Tuning a nanobody against a LytR/AlgR family response regulator

The target is a LytR/AlgR family response regulator transcription factor from an unclassified Flavihumibacter, possibly just one domain of it. Every structure here, like every effect on binding, is computed rather than measured.

Target sequence: MQLHELYIRNNNRRYRVALEDILLVESSNNYCRIHTTAKKSHLVRRPLEDLADKLPAEAFIRIHKSYIIGRSHIQFFEGYNVQVNDKRLPIGRAYYNELMKSMVVF

Starting nanobody: QVQLQESGGGLVQAGGSLRLSCAASGSISSFDSMGWYRQAPGKQREFVAISHNGENFYAGSVKGRFTISRDNAKNTVYLQMNSLEPEDTAVYYCNVQKGFDKYWGQGTQVTVSA

Modelled complex:
Amino acid sequence: MQLHELYIRNNNRRYRVALEDILLVESSNNYCRIHTTAKKSHLVRRPLEDLADKLPAEAFIRIHKSYIIGRSHIQFFEGYNVQVNDKRLPIGRAYYNELMKSMVVF
Amino acid sequence: QVQLQESGGGLVQAGGSLRLSCAASGSISSFDSMGWYRQAPGKQREFVAISHNGENFYAGSVKGRFTISRDNAKNTVYLQMNSLEPEDTAVYYCNVQKGFDKYWGQGTQVTVSA
Repeated sequence: MQLHELYIRNNNRRYRVALEDILLVESSNNYCRIHTTAKKSHLVRRPLEDLADKLPAEAFIRIHKSYIIGRSHIQFFEGYNVQVNDKRLPIGRAYYNELMKSMVVF
Repeated sequence: QVQLQESGGGLVQAGGSLRLSCAASGSISSFDSMGWYRQAPGKQREFVAISHNGENFYAGSVKGRFTISRDNAKNTVYLQMNSLEPEDTAVYYCNVQKGFDKYWGQGTQVTVSA
């Protein structure tokens, strides 16, 4: 896969965000909040769909109309929730069945 | 621990202005975001404005009338509210965030009379 980072504009700068450092992307109003492993976040004036189109599917998965998560940061699934780092996130009704079918479970 | 103290609320006539302030104190001295939410009687708390790394974001209903700003030296966020309408009547809450950790103030009442 060719994509390794995003660049996020903030005033006159383009801040680099490594894809491996992205825990999750949260939709909020007219912007998304990108949460990183360094307990920092970035705001992007784009709908979640735009980020879903850009982020590689082998590294990220959409679990809810409001959440995309980094696959490498998933700890466990429990019921209709997923644990990412210290955050427990709901799995949306429209996403649940495909998500469950995509897992290799022993 | 973070303590948030809002001030500047009150009663104002429609078309008037108010300036809210929120000072943050405690063990955390830098935040990703500082901002404002509001809750009118019988409604859910809604986003008003947020300042994040020098960029400002506004709810559509307040854009052009409200201005958010920060004073990093005082660890304080402000909300200048102009052209106030009765629909702006609500308890306004200060919110600050670092990573996933969100902190809320106690709220300050803003009442806009016709």

Residues are numbered sequentially along each chain, not by an antibody scheme. The nanobody starts out lying across the target's strands and adjoining loops. In CDR2, Ile50, His52 and Phe57 gather around target Leu43, while Glu55 forms a salt bridge with target Arg45. Phe57 and framework Phe47 rest on target Tyr31. Ser33 of CDR1 and Gln97 of CDR3 meet target Arg33, and Phe100 of CDR3 covers target Leu23, Leu24, His35 and Lys87.

1. Changing phenylalanine 100 to aspartate is predicted to diminish binding. The CDR3 ring lay against target Leu23, Leu24, His35 and Lys87, whereas the mutant cannot be placed reliably at all. A short, charged side chain probably suits this largely nonpolar patch poorly, even with a lysine nearby. The starting design remains the running best.

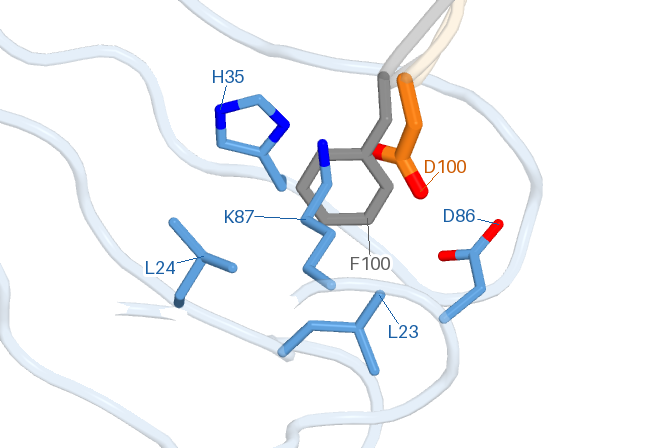
Phenylalanine 100 to aspartate near target Leu23, Leu24, His35 and Lys87, with the old side chain gray, the new one orange and target residues blue. The close-ups each come from a single predicted structure, whose polar contacts are dashed; some don't hold up in repeat predictions, and the text doesn't count them.

2. Glycine 99 to tryptophan is predicted to boost binding. The CDR3 glycine only grazed target His35, but the indole spreads over target Leu23, His35, Thr36 and Lys39. Covering this unused surface apparently outweighs a lost contact between binder Phe47 and target Tyr31. This mutant becomes the running best.

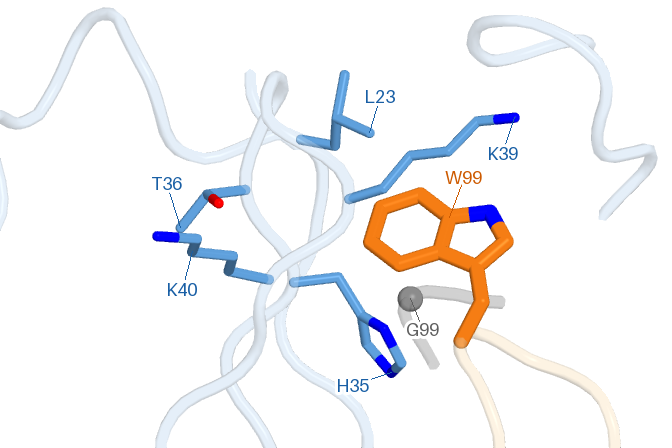
Glycine 99 to tryptophan beside target Leu23, His35, Thr36 and Lys39.

3. Together, glutamate 55 to aspartate, glutamine 97 to arginine and phenylalanine 100 to leucine leave predicted binding about the same. Asp55 adds hydrogen bonds to target Asn10 and Asn11. Arg97 trades a hydrogen bond with target Arg33 for a salt bridge with target Glu26, bringing its positive charge close to that arginine. Leu100 keeps target His35 and Lys87 but loses Leu24, and binder Asp101 now pairs with that lysine. Gains and losses may cancel, and nothing is carried forward.

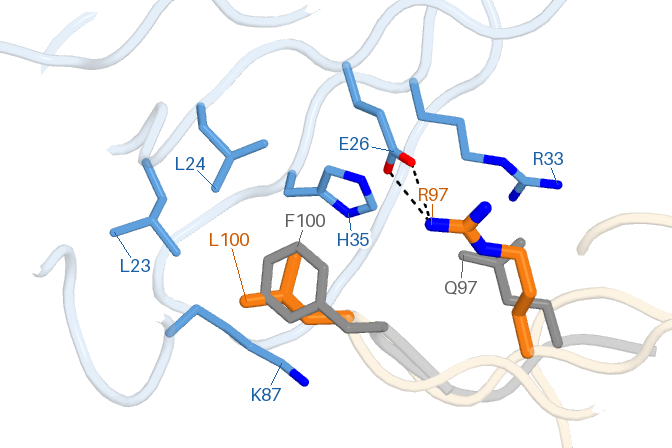
Phenylalanine 100 to leucine and glutamine 97 to arginine, with target Leu24, Glu26, Arg33, His35 and Lys87.

4. A mutant combining histidine 52 to glutamine, phenylalanine 57 to tyrosine and tryptophan 99 to tyrosine is predicted to diminish binding. Gln52 preserves a hydrogen bond to the backbone of target Ser41 and adds one to target Arg33. However, Tyr57 lets go of target Leu43, and Tyr99 retains only target Lys39 of the tryptophan's four partners. Reduced packing is a plausible cause, though no single substitution can be blamed. The running best stands.

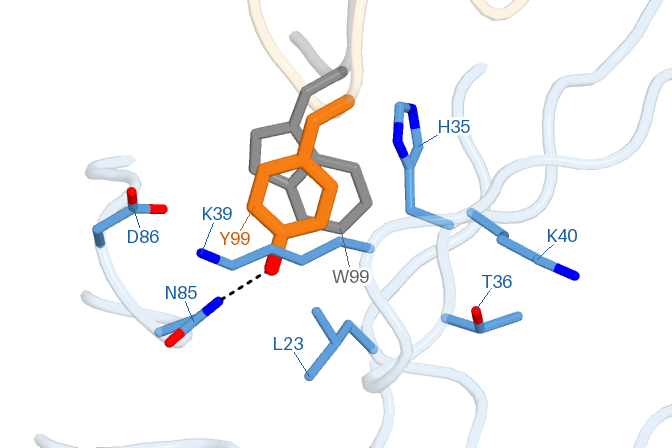
Tryptophan 99 to tyrosine near target Leu23, His35, Thr36 and Lys39.

5. With asparagine 56 to threonine and phenylalanine 100 to leucine, predicted binding hardly moves. In the running best, Asn56 of CDR2 only brushes target Arg45, so threonine gives up little by making no lasting contact. Leu100 meets the same target residues as the ring did, Leu24, His35 and Lys87, suggesting that this site does not require an aromatic. The salt bridge from binder Asp101 to target Lys87 appears again. Neither substitution is kept.

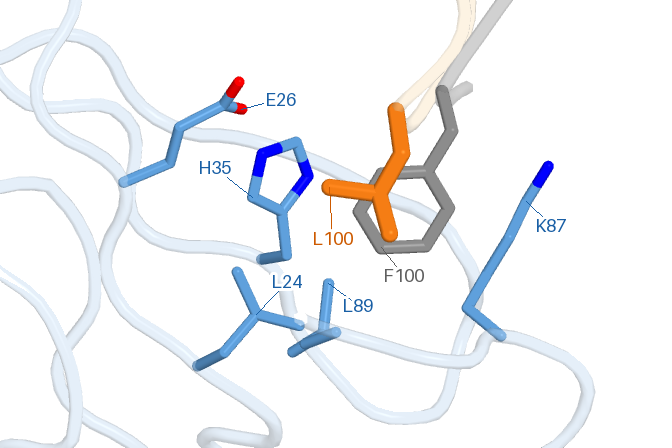
Phenylalanine 100 to leucine among target Leu24, His35 and Lys87.

6. Pairing phenylalanine 31 to aspartate with phenylalanine 100 to leucine is predicted to boost binding. Binder Phe31 in CDR1 had no stable partner, whereas Asp31 forms a salt bridge with target Lys40. Leu100 holds the ring's contacts, binder Asp101 pairs with target Lys87, and binder Trp99 gains a hydrogen bond to the backbone of target Thr36. The bridge to Lys40 distinguishes this from the earlier Leu100 mutants and may explain the gain, but Asp31 is not tested alone. Both substitutions enter the running best.

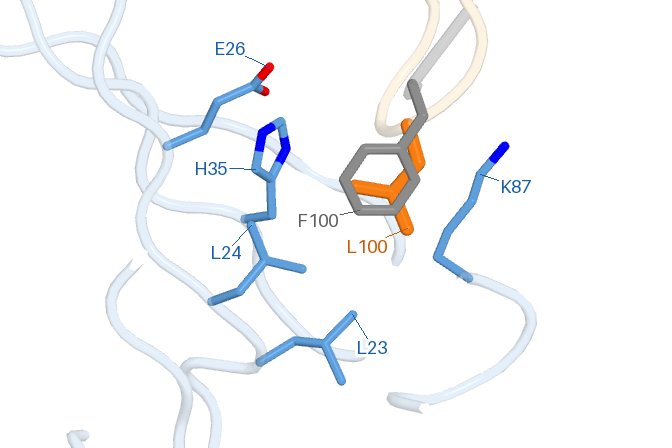
Phenylalanine 100 to leucine, shown with target Leu23, Leu24, His35 and Lys87.

7. Asparagine 53 to leucine with leucine 100 to glutamate is predicted to diminish binding sharply. Asn53 of CDR2 made a backbone hydrogen bond with target Asn10, and Leu100 sat against target Leu24, His35 and Lys87. The mutant has no dependable binding pose. An acid at position 100 echoes the first mutant, although leucine beside a polar target residue could also contribute. Both are discarded.

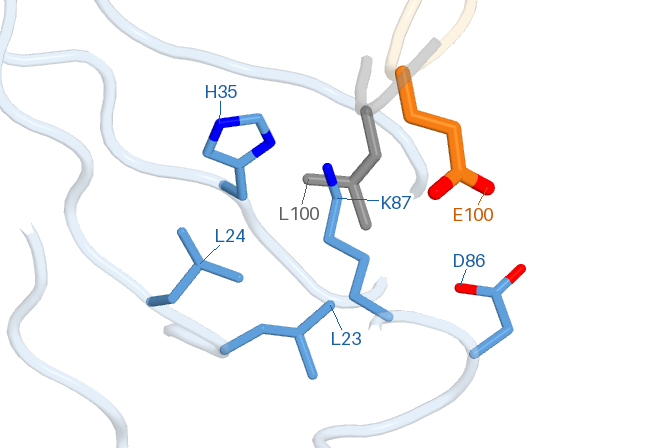
Leucine 100 to glutamate near target Leu24, His35 and Lys87.

8. Predicted binding is greatly diminished by phenylalanine 57 to leucine plus aspartate 101 to glycine. Leu57 still touches target Tyr31 and Leu43 but no longer reaches Arg45, whose flat guanidinium group can pack well against a ring. Gly101 forfeits the CDR3 salt bridge to target Lys87, and hydrogen bonds to target Asn10 and Thr36 also vanish. Either substitution could be responsible, and the running best is unchanged.

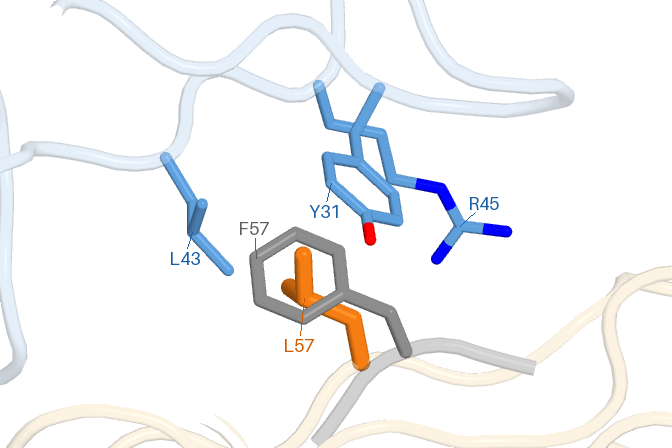
Phenylalanine 57 to leucine beside target Tyr31, Leu43 and Arg45.

9. Glycine 54 to leucine and glutamine 97 to glutamate are together predicted to diminish binding heavily. Position 54 in CDR2 merely skims target Asn11 before and after. Glu97 turns a hydrogen bond with target Arg33 into a salt bridge, but places its negative charge near target Glu26. That repulsion may be costly, as may removing a flexible glycine from the loop. Neither substitution is retained.

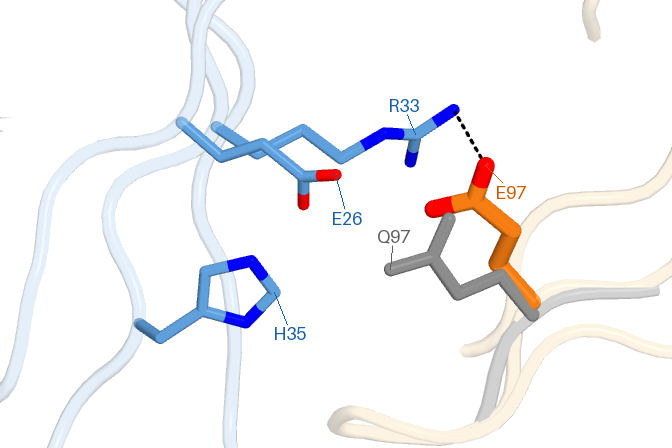
Glutamine 97 to glutamate with target Glu26, Arg33 and His35.

10. The combination of tryptophan 99 to aspartate and leucine 100 to glutamine is predicted to diminish binding by a wide margin. Trp99 lay on target Leu23, Lys39 and Lys40 and bonded to the Thr36 backbone. Asp99 touches only Lys39, without forming a salt bridge, and Gln100 loses target Leu24. The tip of CDR3 seems to need nonpolar surface that these side chains lack. The running best keeps its place.

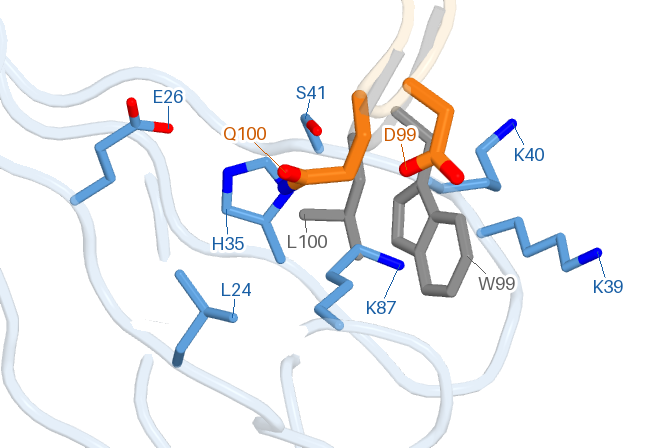
Tryptophan 99 to aspartate and leucine 100 to glutamine near target Leu24, His35, Lys39, Lys40 and Lys87.

11. Glutamine 97 to tyrosine, alongside tryptophan 99 to glycine, is predicted to diminish binding. Tyr97 leans on target Arg33 but lacks the glutamine's hydrogen bond. Gly99 surrenders the indole's contacts and comes only within glancing reach of target His35, Lys39 and Ser41. This fits the second mutant in reverse, though the tyrosine's share is unknown. The mutant is set aside.

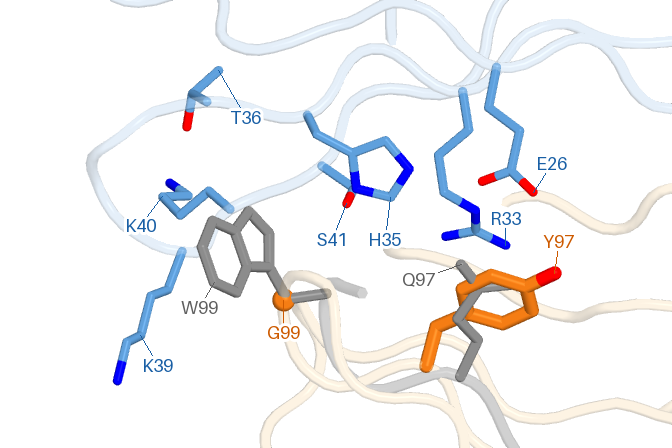
Tryptophan 99 to glycine and glutamine 97 to tyrosine, with target Arg33, His35, Thr36, Lys39 and Lys40.

12. Substituting glutamine 97 to tryptophan and aspartate 101 to glutamate is predicted to diminish binding severely. The nanobody shifts, with Trp97 lying over target Glu26, Ser28 and Arg33. Glu101 keeps its charge but not the salt bridge to target Lys87, and binder Ser33 loses its hydrogen bond to target Arg33. New bonds to target Ser41 evidently do not compensate. The bulky indole may be displacing the binder, and neither substitution is adopted.

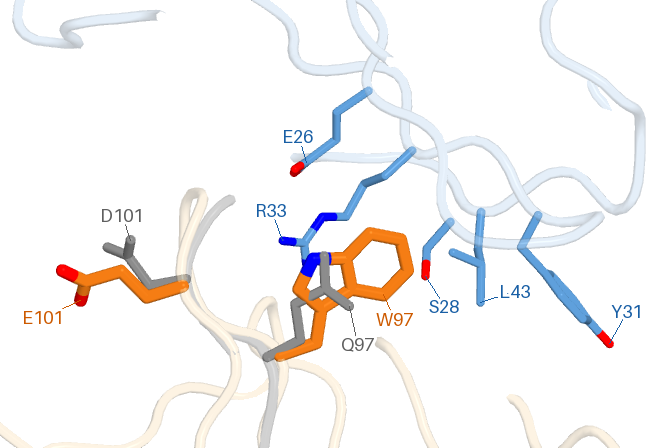
Glutamine 97 to tryptophan and aspartate 101 to glutamate, with the old binder laid onto the new pose near target Glu26, Ser28 and Arg33.

13. Alanine 59 to asparagine has no appreciable effect on predicted binding. The CDR2 alanine only just reached target Asn30, and asparagine finds no persistent partner. The position seems to lie at the rim of the interface, and the running best keeps alanine.

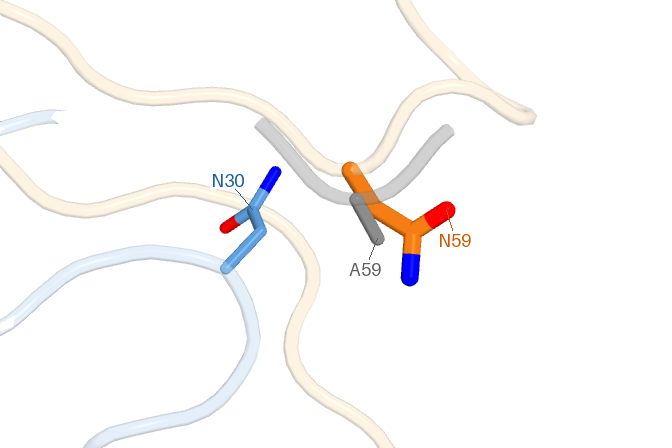
Alanine 59 to asparagine near target Asn30.

14. Asparagine 53 to aspartate, glutamate 55 to aspartate and glutamine 97 to arginine are jointly predicted to boost binding. Asp53 keeps the backbone hydrogen bond with target Asn10 and adds a second bond, while Asp55 releases that asparagine but maintains the salt bridge to target Arg45. Arg97 packs against target Arg33 despite their like charges and pairs with target Glu26, which binder Lys102 relinquishes. Binder Tyr58 also gains a backbone hydrogen bond with target Asn30. Asp55 and Arg97 brought no net gain in the third mutant, so Asp53 or the changed background may matter. All three join the running best.

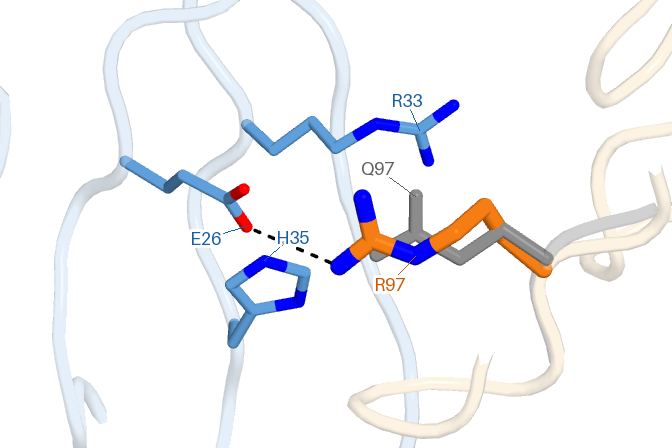
Glutamine 97 to arginine beside target Glu26, Arg33 and His35.

15. Predicted binding diminishes steeply with serine 33 to alanine, alanine 59 to leucine and leucine 100 to tyrosine. No trustworthy pose emerges, so only the old contacts offer clues. Alanine lacks the hydroxyl with which binder Ser33 could bond to target Arg33, and tyrosine brings a polar tip to the site by target His35 and Lys87. Position 59 made little contact. The cause is unresolved, and the running best stays.

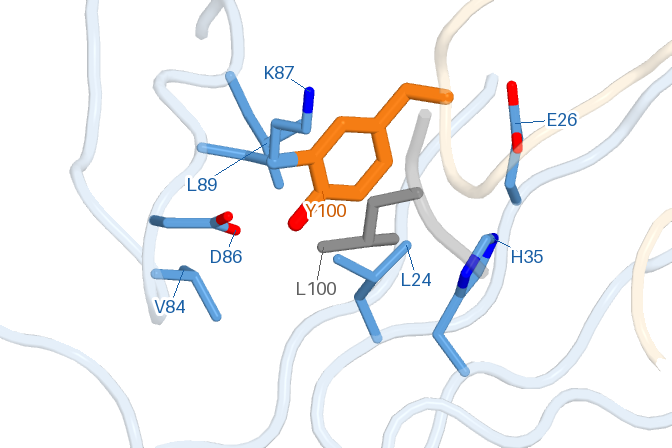
Leucine 100 to tyrosine near target Leu24, His35 and Lys87.

16. Serine 33 to tyrosine, isoleucine 50 to valine and tryptophan 99 to glycine are predicted to diminish binding drastically. Again the complex cannot be modelled with confidence. A large ring replaces the small hydrogen-bonding partner of target Arg33, the side chain on target Tyr31 is shortened, and the indole on target Leu23, Lys39 and Lys40 is gone. Any of these could contribute, and none is kept.

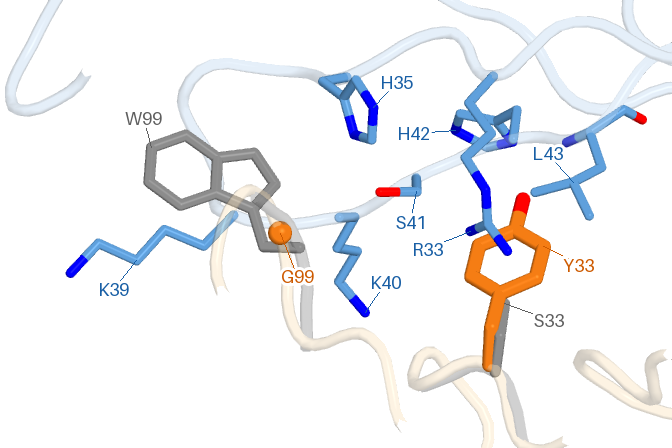
Tryptophan 99 to glycine and serine 33 to tyrosine, laid onto the earlier design's pose near target Arg33, Lys39 and Lys40.

17. Aspartate 53 to glutamate leaves predicted binding essentially level. Glu53 loses the aspartate's extra hydrogen bond to target Asn10, but its backbone now bonds with both target Asn10 and Asn11. Either acid appears acceptable here, and the running best retains aspartate.

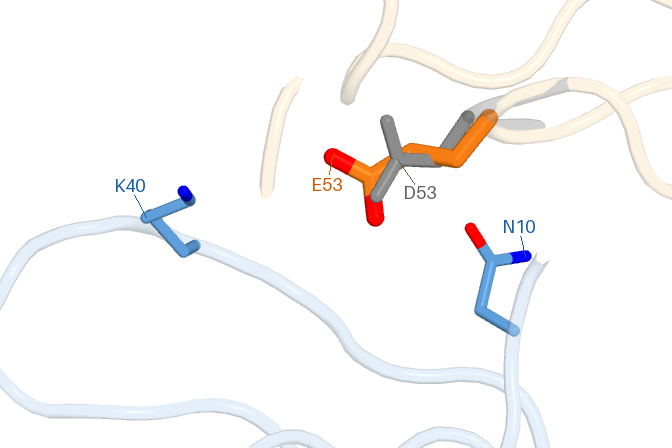
Aspartate 53 to glutamate with target Asn10 and Lys40.

The best design overall is mutant 14, which carries Asp31, Asp53, Asp55, Arg97, Trp99 and Leu100. It is predicted to bind far better than the starting nanobody, and its interface is modelled with confidence.

Final nanobody: QVQLQESGGGLVQAGGSLRLSCAASGSISSDDSMGWYRQAPGKQREFVAISHDGDNFYAGSVKGRFTISRDNAKNTVYLQMNSLEPEDTAVYYCNVRKWLDKYWGQGTQVTVSA

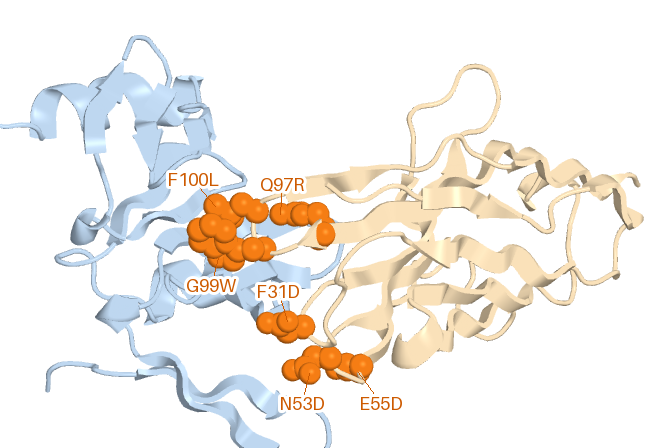
The whole final complex, with the target pale blue, the binder pale orange and side chains that differ from the start as orange spheres.

Against this target, the predictions favor nonpolar packing flanked by matched charges. The clearest preferences lie in CDR3: tryptophan at binder position 99, covering target Leu23, Lys39 and Lys40, and leucine or phenylalanine at 100, against target His35 and Lys87. The best design also keeps binder Phe47, Ile50, His52 and Phe57 over the surface around target Tyr31 and Leu43, and a small hydrogen-bonding Ser33 at target Arg33.

Around that core, the predictions favor binder aspartates at 31, 55 and 101, facing target Lys40, Arg45 and Lys87 respectively, either acid at 53 by target Asn10, and arginine at 97 reaching target Glu26. They argue against an acid at 100, a smaller residue at 99, an acid or bulky aromatic at 97, and replacing binder Ser33, Phe57 or Asp101. Only Trp99 and the penalty for Asp100 are established by single substitutions that shift predicted binding, so preferences drawn from combined mutants are less certain.